Q: What is the target, and how does the starting design sit on it?

A: The target is a TIGR02391 family protein from Gammaproteobacteria, possibly just one domain of it: MFSRRTILALVEALNLNTHDKIERFALELELEAIVSGQWTKEKQTSISKHLIAHGNEKSQTGAPLVVDVVEYLLKEASNNSDFSALENCLASDGYELTDKSVRQSLPQAIPLPESENKLLAILKARGLNVAIGHYEQALAAHGRGDWAATNAQLRSFVEEFFNQCHVLLGAGTGQSTQQRKQDLANCGFFISQYNEFFGNGTGFVEGFWKRLHPHGSHPGLSESADSTFRLHMVLLVLHHYAERLDEKLP

The starting design is a 67-residue minibinder: QSEFIKEMFEFLLSFYPSFTNSSDPESKWFFKSLAKLVIEYVRRFSRSGDDDVDDLIDELEKLLDEI

Every structure and outcome here is a prediction, with no measured affinity behind it. Two binder helices lie across a largely hydrophobic face of the target. From the first, Phe11 and Phe15 meet target Phe204, while Ser14, Pro17, Ser18 and Asn21 run along the target loop from Gln193 to Asn195. From the second, Phe30, Leu34, Leu37 and Tyr41 cover the target helix bearing Phe229, His232, Leu236 and His240.

Q: What does Ser18→Ile do in the binder's first helix?

A: The modelled interface improves. Ser18 hydrogen-bonds to the backbone of target Tyr194; isoleucine gives up those bonds but still rests against that residue, and binder Pro17 joins it there. Nonpolar contact with the tyrosine may be worth more than exposed hydrogen bonds, which compete with water. This candidate becomes the incumbent, the best design so far.

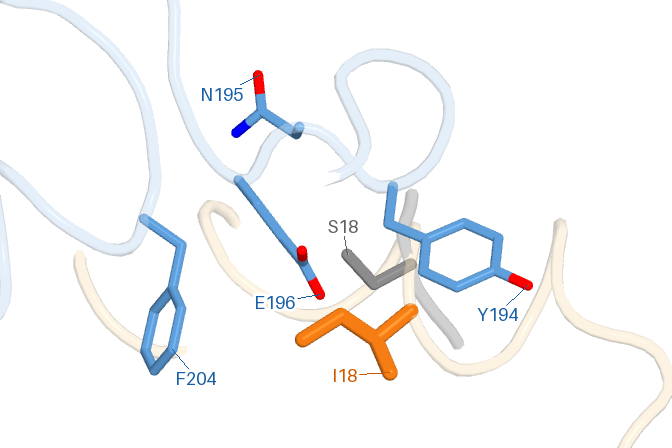
Ser18→Ile beside target Tyr194, Asn195, Glu196 and Phe204, with the old side chain gray, the new one orange and target residues blue. In every panel, a dashed line is a polar contact in that particular model; a bond that most other predictions lack is treated as absent in the text.

Q: And Ser27→Leu, in the second helix?

A: It is predicted to be strongly deleterious. Serine only grazes target His240, whereas leucine reaches target Tyr194, and binder Ser33 loses touch with target Leu236. The new contact does not explain the setback, though extra bulk might disturb how the helix sits. Ser27 stays.

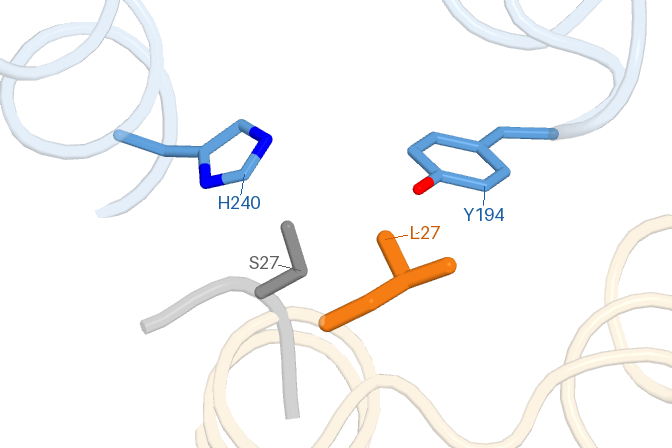
Ser27→Leu with target Tyr194 and His240.

Q: How does Leu37→Ile fare?

A: The modelled interface deteriorates sharply. Leu37 sits mid-helix among target Ile110, Phe229, His232, Met233 and Leu236. Isoleucine keeps most of these partners but loses Met233, and binder Leu34 parts from target Val237. Branching closer to the backbone probably makes it a poorer shape for this pocket, despite its identical volume.

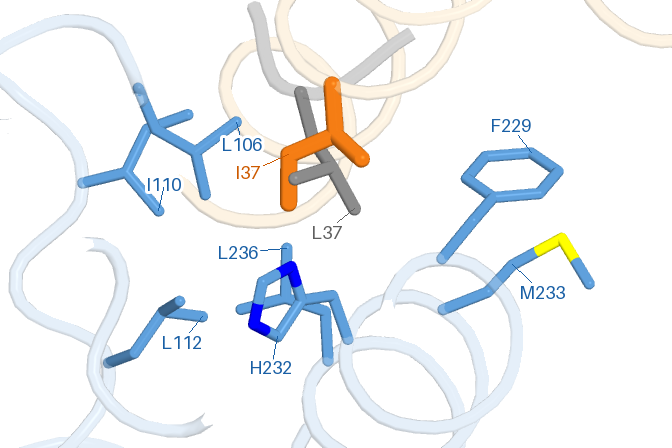
Leu37→Ile amid target Ile110, Phe229, His232, Met233 and Leu236.

Q: What about Phe45→Tyr, further along that helix?

A: This substitution is predicted to be deleterious. Either ring lies against target Leu221 and Ala225, while at the far end of the interface binder Pro17 and Asn21 lose contact with the side of target Tyr194. The added hydroxyl finds no hydrogen-bond partner on the target, so it may simply be a burden on a nonpolar patch.

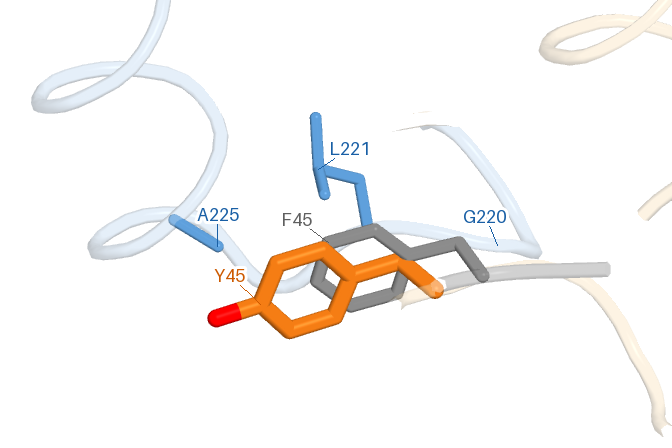
Phe45→Tyr near target Gly220, Leu221 and Ala225.

Q: What comes of Ser14→Glu in the first helix?

A: The prediction is that it is beneficial. The backbone hydrogen bond to target Asn195 survives, and the longer, negatively charged side chain adds a salt bridge to target Arg211. Binder Glu26 also gains a hydrogen bond to target His240. Pairing charges at the edge of the hydrophobic face is the likely advantage. The incumbent now carries both Ile18 and Glu14.

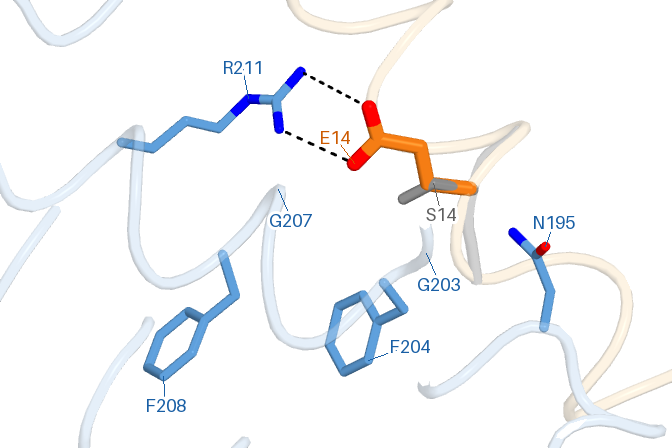
Ser14→Glu with target Asn195, Phe204, Phe208 and Arg211.

Q: How does Ser27→Leu do on this incumbent?

A: Once more the modelled interface deteriorates badly. Serine lies just within reach of target Tyr194, His240 and Arg244. Leucine settles against Tyr194, but binder Pro17 loses both Tyr194 and Asn195, and binder Ile18 loses a contact it now has with target Phe204. The leucine may be competing with the first helix for room at that loop.

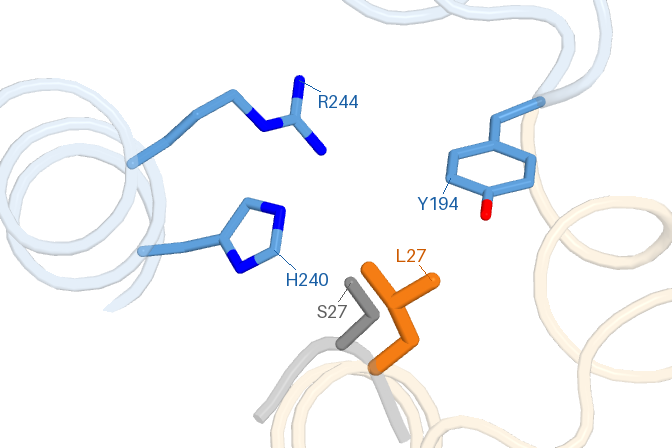
Ser27→Leu near target Tyr194, His240 and Arg244.

Q: What happens with Tyr41→Asn in the second helix?

A: It is predicted to be highly deleterious. Tyr41 does two jobs, laying its ring against target Leu106 and Phe229 and hydrogen-bonding to target His232. With asparagine the binder cannot be placed reliably, so its new contacts are unknown. A short polar side chain presumably cannot replace the ring's reach or its nonpolar surface.

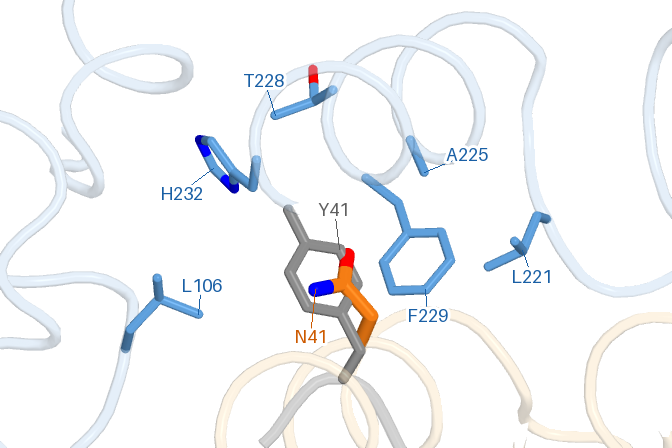
Tyr41→Asn with target Leu106, Phe229 and His232.

Q: And Phe30→Leu?

A: A large deterioration of the modelled interface follows. Leucine touches the same target residues as phenylalanine: Phe204, Leu236, Val237 and His240. However, binder Glu14 loses its salt bridge, and binder Glu26 loses its bond to His240 and lies close to the like-charged target Glu247. A smaller side chain may fill the site less fully and let the binder shift.

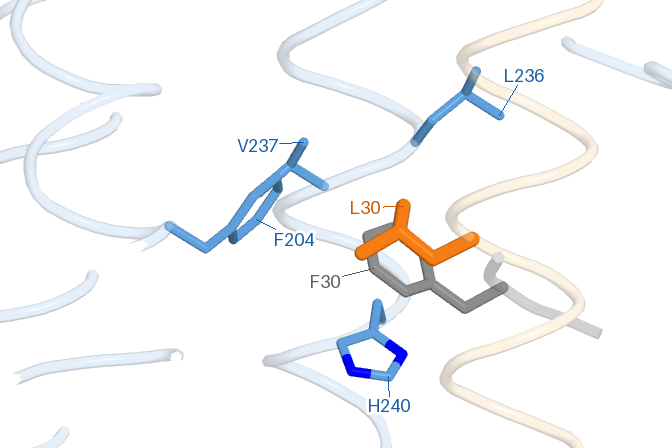
Phe30→Leu among target Phe204, Leu236, Val237 and His240.

Q: What is the result of Glu40→Tyr?

A: The modelled interface deteriorates markedly. Glu40, on the second helix, lies along the target loop at Leu106, Pro107 and Ile110. Tyrosine trades Ile110 for Ser105, and binder Ile18 and Leu34 lose target Phe204 and Leu236 respectively. A rigid ring may follow this loop less well than flexible glutamate does.

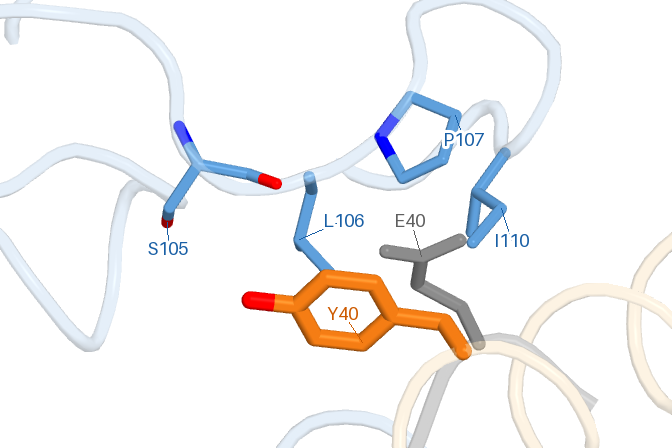
Glu40→Tyr beside target Ser105, Leu106, Pro107 and Ile110.

Q: How does Leu37→Ile behave with Glu14 present?

A: It is again predicted to be very deleterious. Isoleucine picks up target Leu106 but, as before, misses Met233, and binder Trp29 comes away from target Pro111. Losing the same partner in both backgrounds supports the idea that leucine's shape is what fits here.

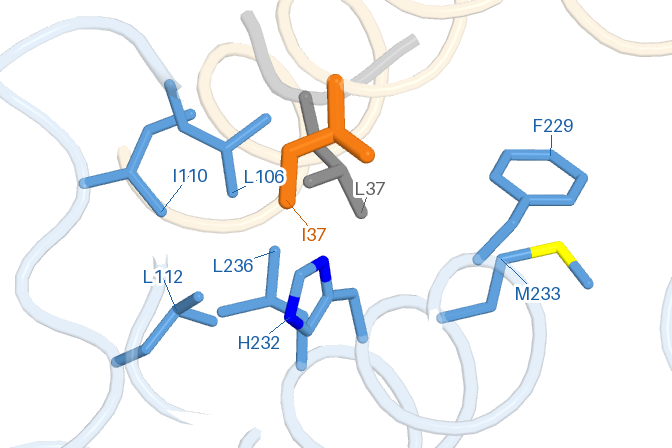
Leu37→Ile with target Leu106, Ile110, Phe229, Met233 and Leu236.

Q: What about Asn21→Asp, at the end of the first helix?

A: The modelled interface deteriorates severely. Asn21 hydrogen-bonds to the backbone of target Gln193 and leans on Tyr194; aspartate holds no lasting contact with the target. Binder Glu14 also loses its links to target Asn195 and Arg211. Asparagine's amide can donate a hydrogen bond to a backbone carbonyl and a carboxylate cannot, which plausibly explains the result.

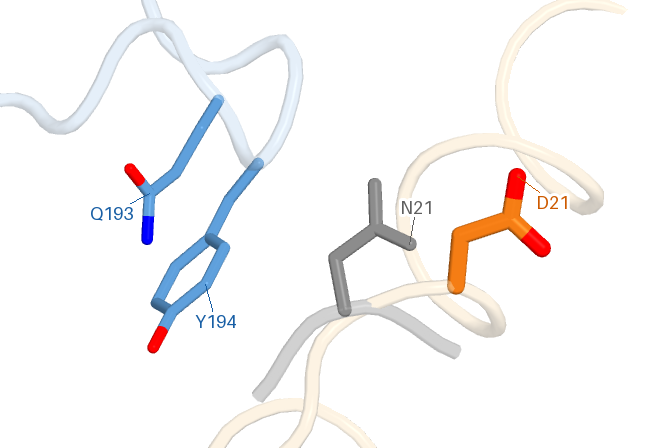
Asn21→Asp next to target Gln193 and Tyr194.

Q: How does Phe45→Ala turn out?

A: It is predicted to be deleterious. Alanine still touches target Leu221 and meets Gly220, but no longer reaches Ala225. Taken with the tyrosine candidate, this suggests the patch prefers a side chain that is both large and wholly nonpolar. Phe45 remains.

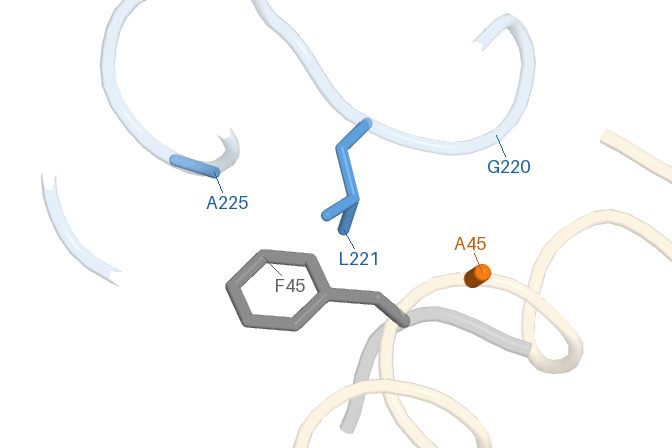
Phe45→Ala near target Gly220, Leu221 and Ala225.

Q: And Glu3→Tyr, near the binder's N-terminus?

A: The modelled interface deteriorates considerably. Both side chains touch target Pro219, and the only changes are distant: binder Val38 gains target Phe229, and binder Glu26 loses target Glu243. These contacts do not account for so large an effect.

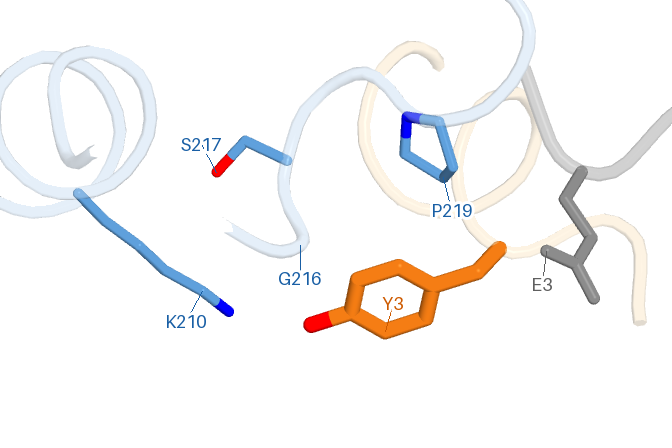
Glu3→Tyr with target Lys210, Gly216, Ser217 and Pro219.

Q: What does Phe15→Met do?

A: This candidate's substitution is predicted to be strongly deleterious. Methionine still meets target Phe204, but binder Pro17 and Asn21 slip off the side of target Tyr194, and binder Glu26 loses its bond to target His240. Ring-to-ring contact may steady the first helix in a way that a flexible chain cannot.

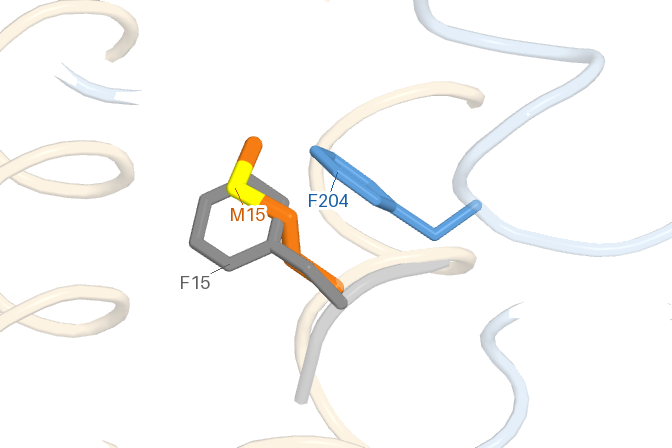
Phe15→Met against target Phe204.

Q: What about Asp24→Phe, in the loop between these binder helices?

A: The modelled interface deteriorates steeply. Aspartate only brushes target Tyr194, while phenylalanine lies against it. Meanwhile binder Pro17 loses Tyr194, Ile18 loses target Phe204, and Asn21 loses its bond to target Gln193. As with leucine at position 27, a bulky newcomer at Tyr194 appears to displace more useful contacts.

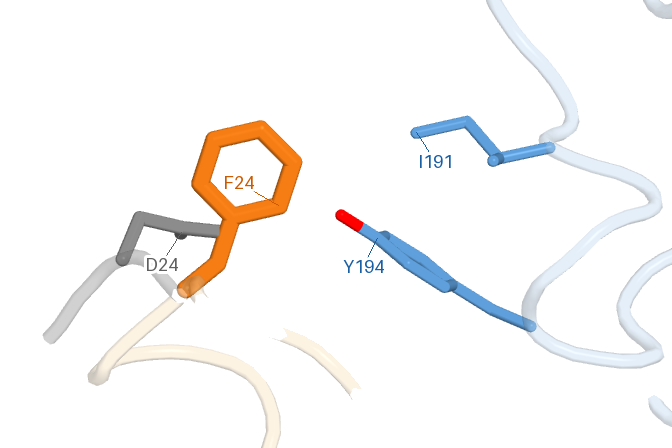
Asp24→Phe near target Ile191 and Tyr194.

Q: How does Phe30→Asn fare?

A: It is predicted to be highly deleterious. Asparagine makes a hydrogen bond to target His240 but abandons Phe204, Leu236 and Val237. Neighbouring binder Phe31 comes into contact with Phe204 and His240, evidently without making up the loss. Since leucine also falls short, the site seems to want a full aromatic ring.

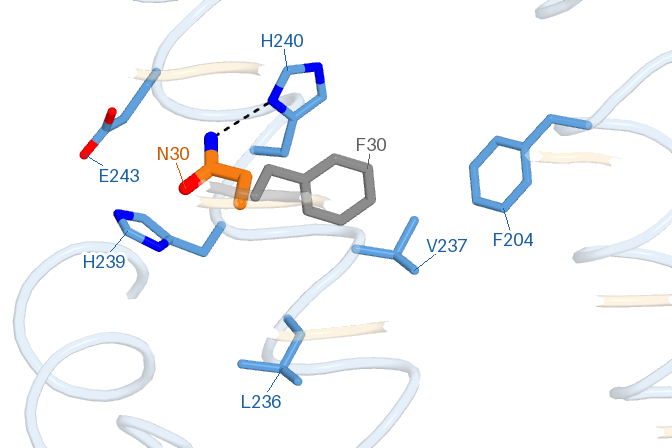
Phe30→Asn with target Phe204, Leu236, Val237 and His240.

Q: And Trp29→Arg, one position earlier?

A: Here the modelled interface deteriorates greatly. Tryptophan spans target Pro111 and His239, whereas arginine finds no stable partner, even with target Glu114 in the vicinity. Binder Glu26 also loses its bond to target His240. The broad, flat ring system probably supplies contact that a mobile charged chain cannot.

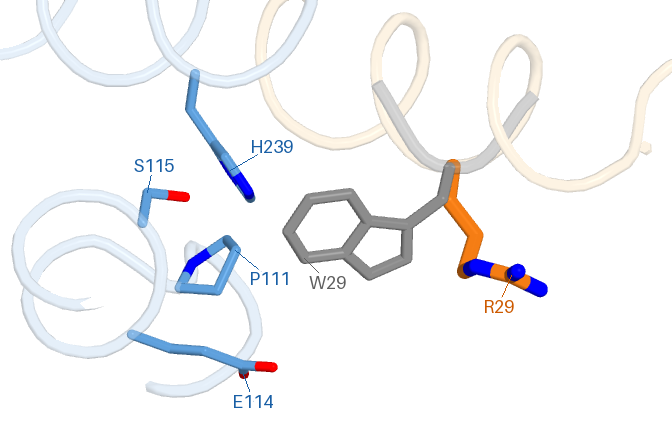
Trp29→Arg near target Pro111, Glu114, Ser115 and His239.

Q: What is the effect of Tyr41→Thr?

A: It is predicted to be severely deleterious. Threonine keeps target Phe229 and touches Leu221, but loses Leu106 and the hydrogen bond to His232. Like asparagine, it is probably too short to do tyrosine's two jobs.

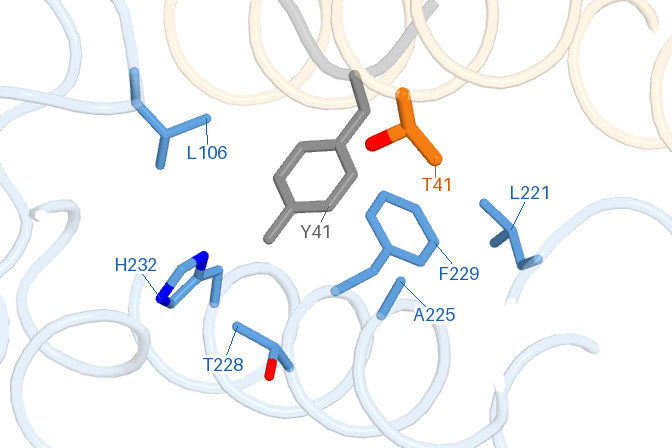
Tyr41→Thr with target Leu106, Leu221, Phe229 and His232.

Q: Which design is best overall?

A: The incumbent carrying Ser18→Ile and Ser14→Glu. Its modelled interface is confidently predicted and greatly improved over the start.

Its sequence is: QSEFIKEMFEFLLEFYPIFTNSSDPESKWFFKSLAKLVIEYVRRFSRSGDDDVDDLIDELEKLLDEI

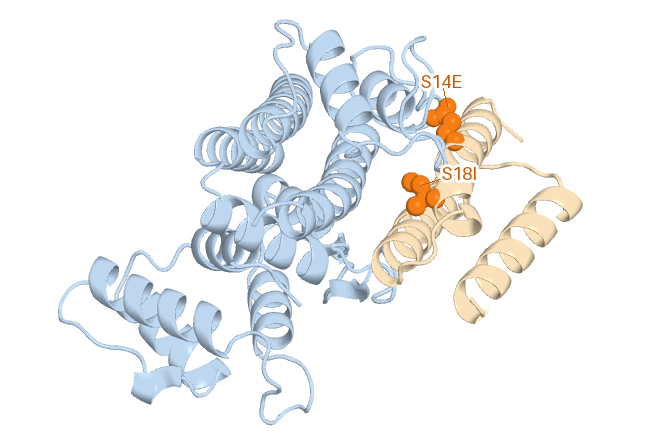
The final complex, with the target pale blue, the binder pale orange and the side chains at positions 14 and 18 as orange spheres.

Q: What does this target want from a binder?

A: The predictions favor a closely fitted hydrophobic core. On the second binder helix, that means phenylalanine at 30 against target Phe204, Leu236 and Val237, leucine at 37 reaching Met233, and tyrosine at 41 covering Leu106 and Phe229 while bonding to His232. Trp29 and Phe45 flank these, on target Pro111 and Leu221 respectively. On the first helix, they favor phenylalanine at 15 and nonpolar isoleucine at 18, both by target Phe204. Binder Phe11 and Leu34 also lie in this core, though neither is varied here.

At the rim, the predictions favor specific polar partners: glutamate at 14 for target Arg211, and a hydrogen-bond donor such as asparagine at 21 for the backbone of target Gln193. They disfavor shrinking or reshaping the core side chains, adding a hydroxyl at 45, replacing the glutamates at 3 and 40 with tyrosine, and crowding target Tyr194 with bulky residues at 24 or 27.